A nanobody against a RelE/StbE family toxin

The target is an mRNA interferase toxin of the RelE/StbE family, from a type II toxin-antitoxin system in Hyphomicrobiales: MKALRLATQFKKDLRLMQSRGLRIAKLEAIVGKLRDGLPLSPIDDDHPLKGPWQSYRCCHVQGDWVLIYKITPDEVLLARTGAHADIFE

The binder is a nanobody, which starts as: QVQLVESGGGVVQPGRSLRLSCAASGFASNNYTMGWYRQAPGKQRELVARIYMFGDLTNYADSVKGRFTISRDNSKNTMYLQMNSLKPEDTAVYYCAAYTFRRGGGIEYHWGQGTQVTVSS

The site combines helical target residues between Phe10 and Asp36 with strand residues Leu4, Leu6 and Leu78 and loop residues Met1 and Leu38. The binder's CDR2 loop covers a hydrophobic patch, CDR1 reaches target Arg35, and CDR3 runs past target Ala29 toward Leu38. All three loops meet target Glu28.

Numbering is sequential along each chain and follows no antibody scheme. All structures are predicted, and the binding outcomes are computed estimates from interface scores, with nothing measured. Each variant is compared with the parent sequence, meaning the best design so far.

The first variant, tyrosine in place of binder Leu57 in CDR2, is far inferior by the score. Leucine rests against target Leu14, Arg15, Gln18 and Ile24, whereas the variant cannot be placed reliably on the target. A larger, rigid ring probably fits this space poorly.

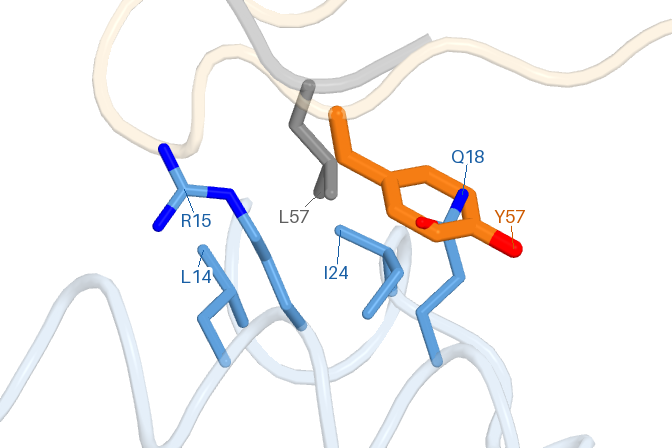
Tyrosine in place of binder Leu57, overlaid on the parent's pose, with the old side chain gray, the new one orange, and target Leu14, Arg15, Gln18 and Ile24 blue. Each close-up shows one of several predicted models, with close polar atoms joined by dashes; only those that persist from model to model count as bonds in the text.

Asparagine in place of binder Phe101 in CDR3 is inferior by the score. The ring lies against target Glu28 and Ala29, and with asparagine the binding geometry becomes uncertain. A small polar amide is presumably a poorer cover for this stretch of helix.

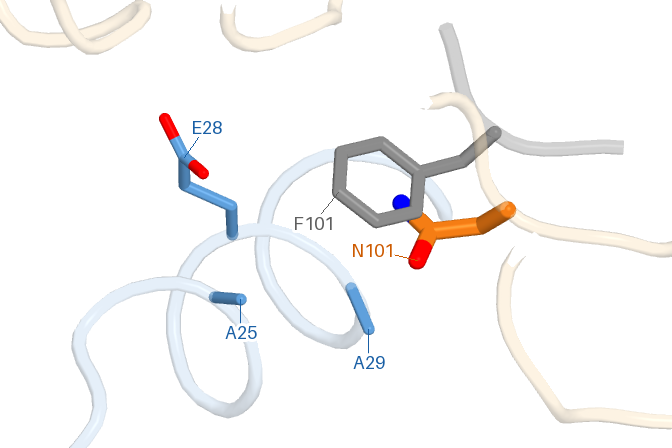
Asparagine in place of binder Phe101, near target Ala25, Glu28 and Ala29.

With isoleucine in place of Met53, tyrosine in place of Phe54 and phenylalanine in place of Tyr99, the binder is far inferior by the score. In the parent sequence, Met53 touches target Glu28 and Val31, and Tyr99 hydrogen-bonds to Glu28. Binder Phe54 nestles among target residues including Leu4, Phe10, Leu14, Leu27 and Leu78. No dependable complex is predicted for the variant. Burying a hydroxyl at 54 or removing one at 99 could each be costly, but the substitutions cannot be judged separately.

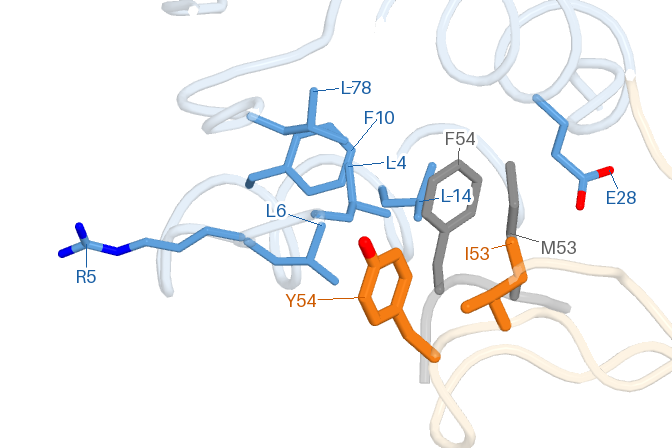
Tyrosine in place of binder Phe54 and isoleucine in place of Met53, overlaid on the parent's pose near target Leu4, Phe10, Leu14, Glu28 and Leu78.

Glycine in place of binder Arg103 in CDR3 is far superior by the score. Arginine leans on target Leu38, while glycine makes a backbone hydrogen bond to target Asp36. Binder Arg102 also gains a salt bridge to Asp36, and binder Tyr32 reaches target Met1, although binder Phe54 loses target Leu6. Glycine's flexible backbone may help the loop settle against Asp36. This variant becomes the parent sequence.

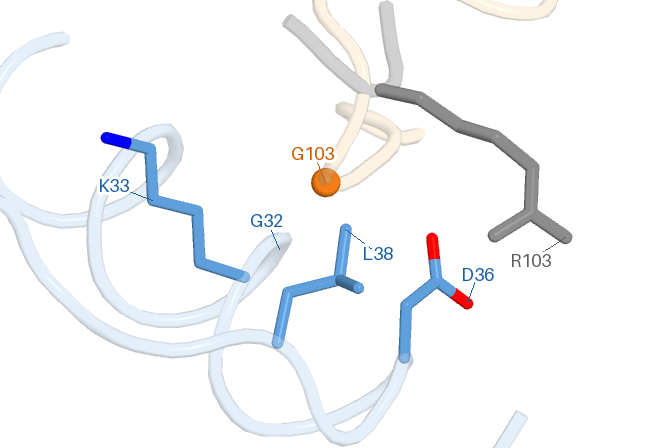
Glycine in place of binder Arg103, with target Gly32, Lys33, Asp36 and Leu38.

The next variant has aspartate in place of binder Asn31, isoleucine in place of Met53 and arginine in place of Gly103, and is about level by the score. Position 31 trades hydrogen bonds with target Arg35 for a salt bridge and touches target Met1. Position 53 keeps target Leu4 but loses Glu28. The binder's Tyr32 contact and Arg102 salt bridge disappear, yet Arg103 retains the backbone bond to target Asp36, so that bond does not strictly require glycine. The parent sequence is kept.

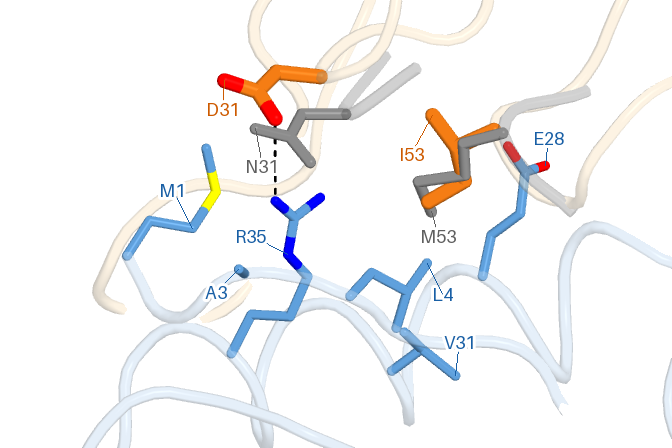
Isoleucine in place of binder Met53 and aspartate in place of Asn31, with target Met1, Leu4, Glu28 and Arg35.

Serine in place of binder Gly104 leaves the score essentially unchanged. Either residue only grazes target Leu38, which suggests a tolerant position at the rim. Binder Thr100 gains contact with target Met1, while binder Asn31 loses a hydrogen bond to target Arg35. The variant is set aside.

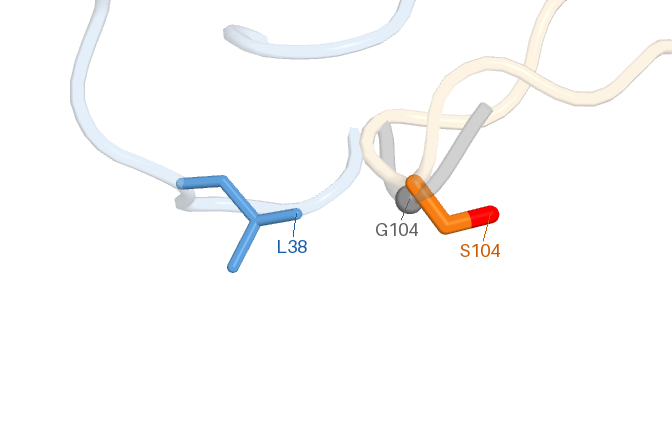
Serine in place of binder Gly104, beside target Leu38.

Arginine in place of binder Thr33, histidine in place of Tyr52 and glutamine in place of Gly103 together give a far inferior score. The parent sequence uses Thr33 to hydrogen-bond to target Glu28, Tyr52 to cover target Ile24 and Glu28, and Gly103 to hold target Asp36. The variant has no trustworthy placement. Arginine complements glutamate in charge but may be too long for a threonine's space, though any of the three changes could be responsible.

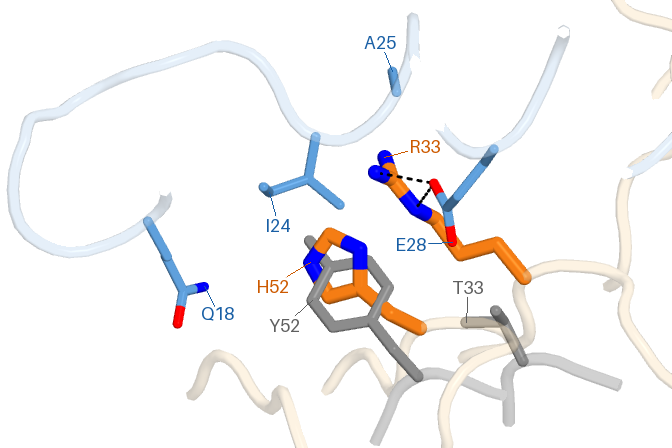
Histidine in place of binder Tyr52 and arginine in place of Thr33, with target Gln18, Ile24, Ala25 and Glu28.

By the score, glutamine in place of binder Leu57 is far inferior. Leucine's packing against target Leu14, Arg15, Gln18 and Ile24 gives way to an uncertain complex. Since both a flexible amide and an aromatic ring fare badly here, the site seems to prefer a compact, nonpolar side chain.

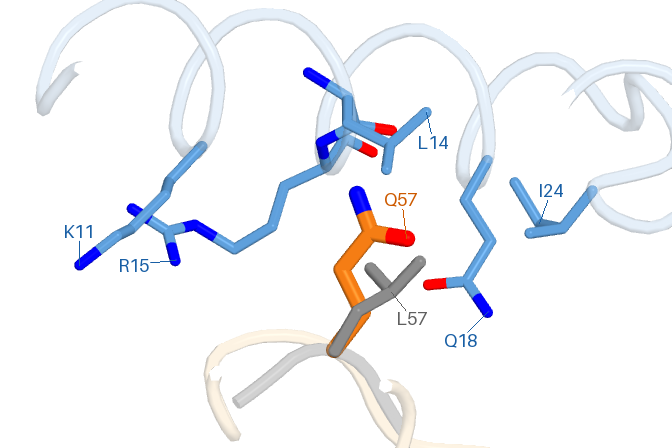
Glutamine in place of binder Leu57, overlaid on the parent's pose near target Leu14, Arg15, Gln18 and Ile24.

A binder with alanine in place of Gly55, tryptophan in place of Leu57 and arginine in place of Gly103 is far inferior by the score. Gly55 only brushes target Leu6, while the other two positions supply the packing around target Leu14 and the bond to target Asp36. The prediction yields no convincing arrangement. Bulky tryptophan is a reasonable suspect given the other results at 57, but its effect is not isolated.

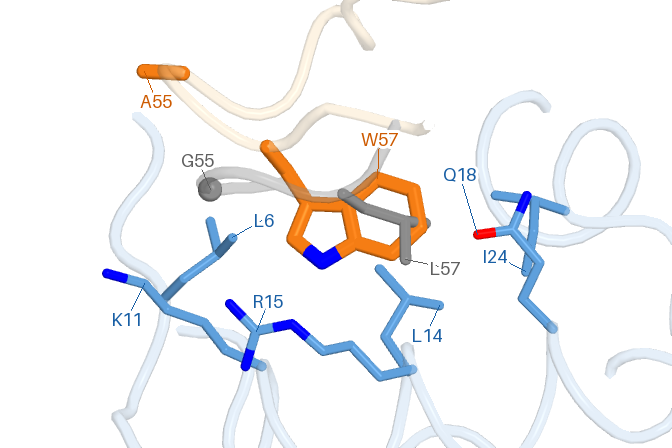
Tryptophan in place of binder Leu57 and alanine in place of Gly55, with target Leu6, Leu14, Arg15, Gln18 and Ile24.

Combining isoleucine in place of binder Met53, proline in place of Phe101 and arginine in place of Gly103 proves far inferior by the score. The original residues meet target Leu4, Glu28, Ala29 and Asp36, and the new contacts cannot be assigned with confidence. The same isoleucine and arginine are tolerated alongside binder Asp31, so suspicion falls on proline, which removes the aromatic ring and constrains the backbone.

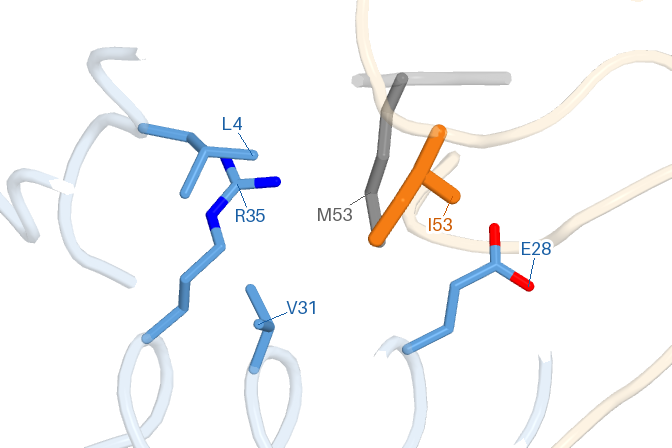
Isoleucine in place of binder Met53, with target Leu4, Glu28, Val31 and Arg35.

Serine in place of binder Phe101 is inferior by the score. Where the ring presses on target Glu28 and Ala29, serine scarcely reaches them or Gly32. A new contact between binder Thr100 and target Met1 does not make up the difference. As with asparagine, lost packing surface is the likely cost.

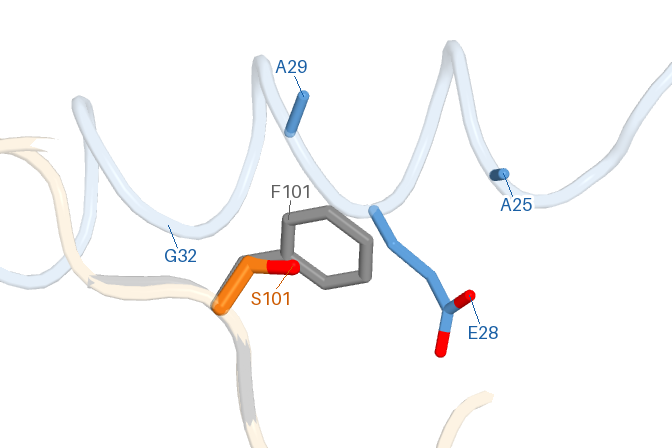
Serine in place of binder Phe101, near target Ala25, Glu28, Ala29 and Gly32.

With methionine in place of binder Gly103, the score is inferior. Methionine rests on target Leu38, as the starting arginine does, and the backbone bond to target Asp36 is lost. Binder Phe54 also loses target Leu4. Hydrophobic contact with Leu38 appears to be a poor exchange for that bond.

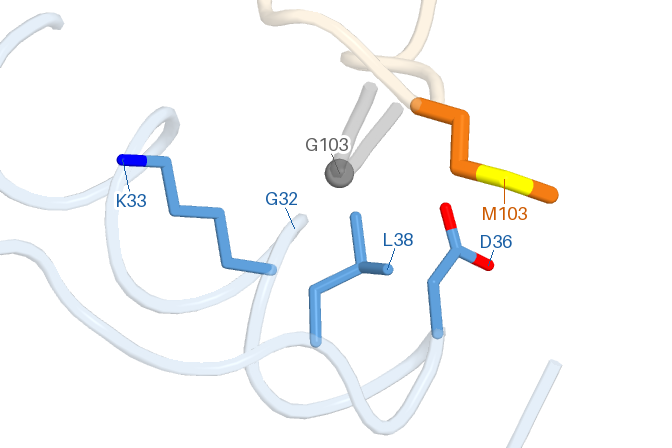
Methionine in place of binder Gly103, with target Gly32, Lys33, Asp36 and Leu38.

Glutamate in place of binder Gly103 is far inferior by the score. It only skims target Lys33 and gives up the bond to target Asp36, whose negative charge may repel it. Contacts shift elsewhere too: the binder gains some with target Leu6, Ala25 and Glu28, but loses others with Met1, Leu4 and Arg35. One loop substitution can thus alter much of a modelled interface.

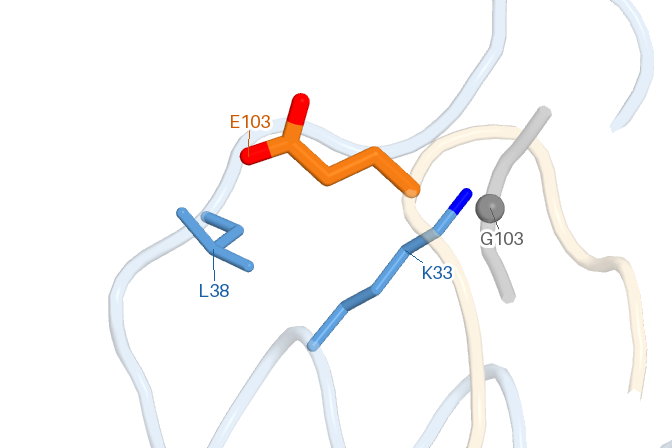
Glutamate in place of binder Gly103, with the parent overlaid on the new pose near target Lys33 and Leu38.

Arginine in place of binder Asn30, isoleucine in place of Met53 and serine in place of Gly104 make a variant that is superior by the score. Position 30 in CDR1 has no persistent target contact before or after. Isoleucine keeps target Leu4 and drops Glu28, and position 104 still just grazes target Leu38. These contacts do not explain the gain, and no single substitution can be credited. All three pass into the new parent sequence.

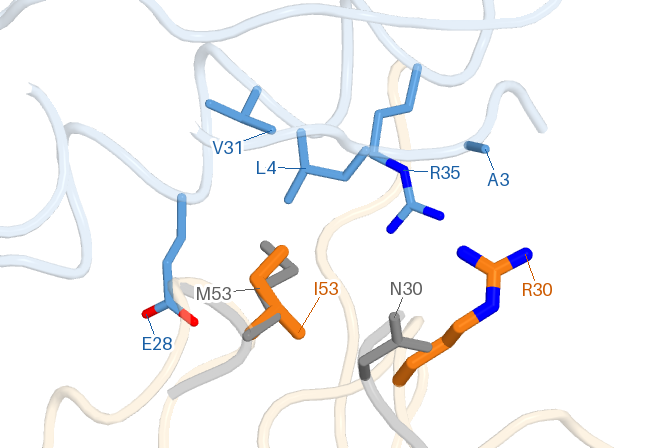
Isoleucine in place of binder Met53 and arginine in place of Asn30, with target Leu4, Glu28, Val31 and Arg35.

For leucine in place of binder Arg30, asparagine in place of Gly55 and lysine in place of Tyr99, the score is far inferior. Arg30 has no steady partner and Gly55 lightly touches target Leu6 and Lys11, but Tyr99 both packs against and hydrogen-bonds to target Glu28. The variant's position on the target is unresolved. Lysine's charge may not replace tyrosine's fit, and a side chain at 55 could also cause crowding.

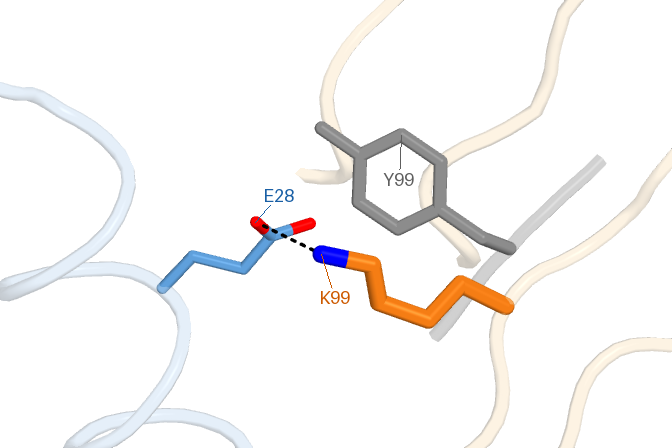
Lysine in place of binder Tyr99, beside target Glu28.

Aspartate in place of binder Asn31, on its own, is comparable by the score. It keeps the backbone hydrogen bond to target Arg35, exchanges its other contacts there for a salt bridge, and touches target Met1. The cost of stripping water from a charged group may offset the new attraction. The parent sequence stands.

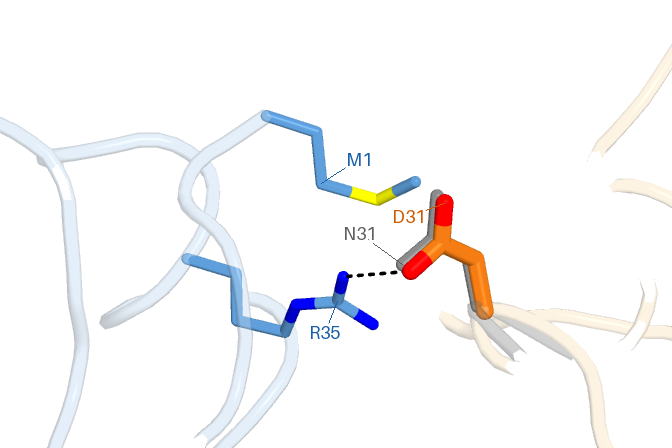
Aspartate in place of binder Asn31, with target Met1 and Arg35.

The best design overall carries Arg30, Ile53, Gly103 and Ser104. It is far superior to the start by the score, and its interface is predicted with confidence. Its sequence is: QVQLVESGGGVVQPGRSLRLSCAASGFASRNYTMGWYRQAPGKQRELVARIYIFGDLTNYADSVKGRFTISRDNSKNTMYLQMNSLKPEDTAVYYCAAYTFRGSGGIEYHWGQGTQVTVSS

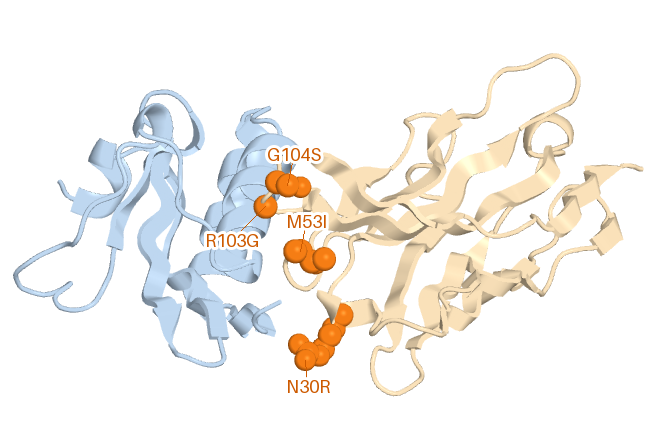
The final complex, with the target pale blue, the binder pale orange and the side chains that differ from the start as orange spheres.

Against this target, the predictions favor a binder with a hydrophobic CDR2: Phe54 in the patch around target Phe10, Leu27 and Leu78, Ile53 beside target Leu4, and leucine at 57 against target Leu14 and Ile24. They favor an aromatic ring at 101 over a small polar residue. The best design also keeps Thr33, Tyr52 and Tyr99 around target Glu28, although these, like Phe54, are only ever changed in combination. In CDR3, the predictions reward a backbone hydrogen bond from position 103 to target Asp36, with glycine the best single choice tried and Arg102 adding a salt bridge.

There is room for asparagine or aspartate at binder position 31, facing target Arg35, and for glycine or serine at 104. The predictions argue against bulky or polar residues at 57, against losing the ring at 101, and against residues at 103 that forfeit the bond to target Asp36, especially glutamate.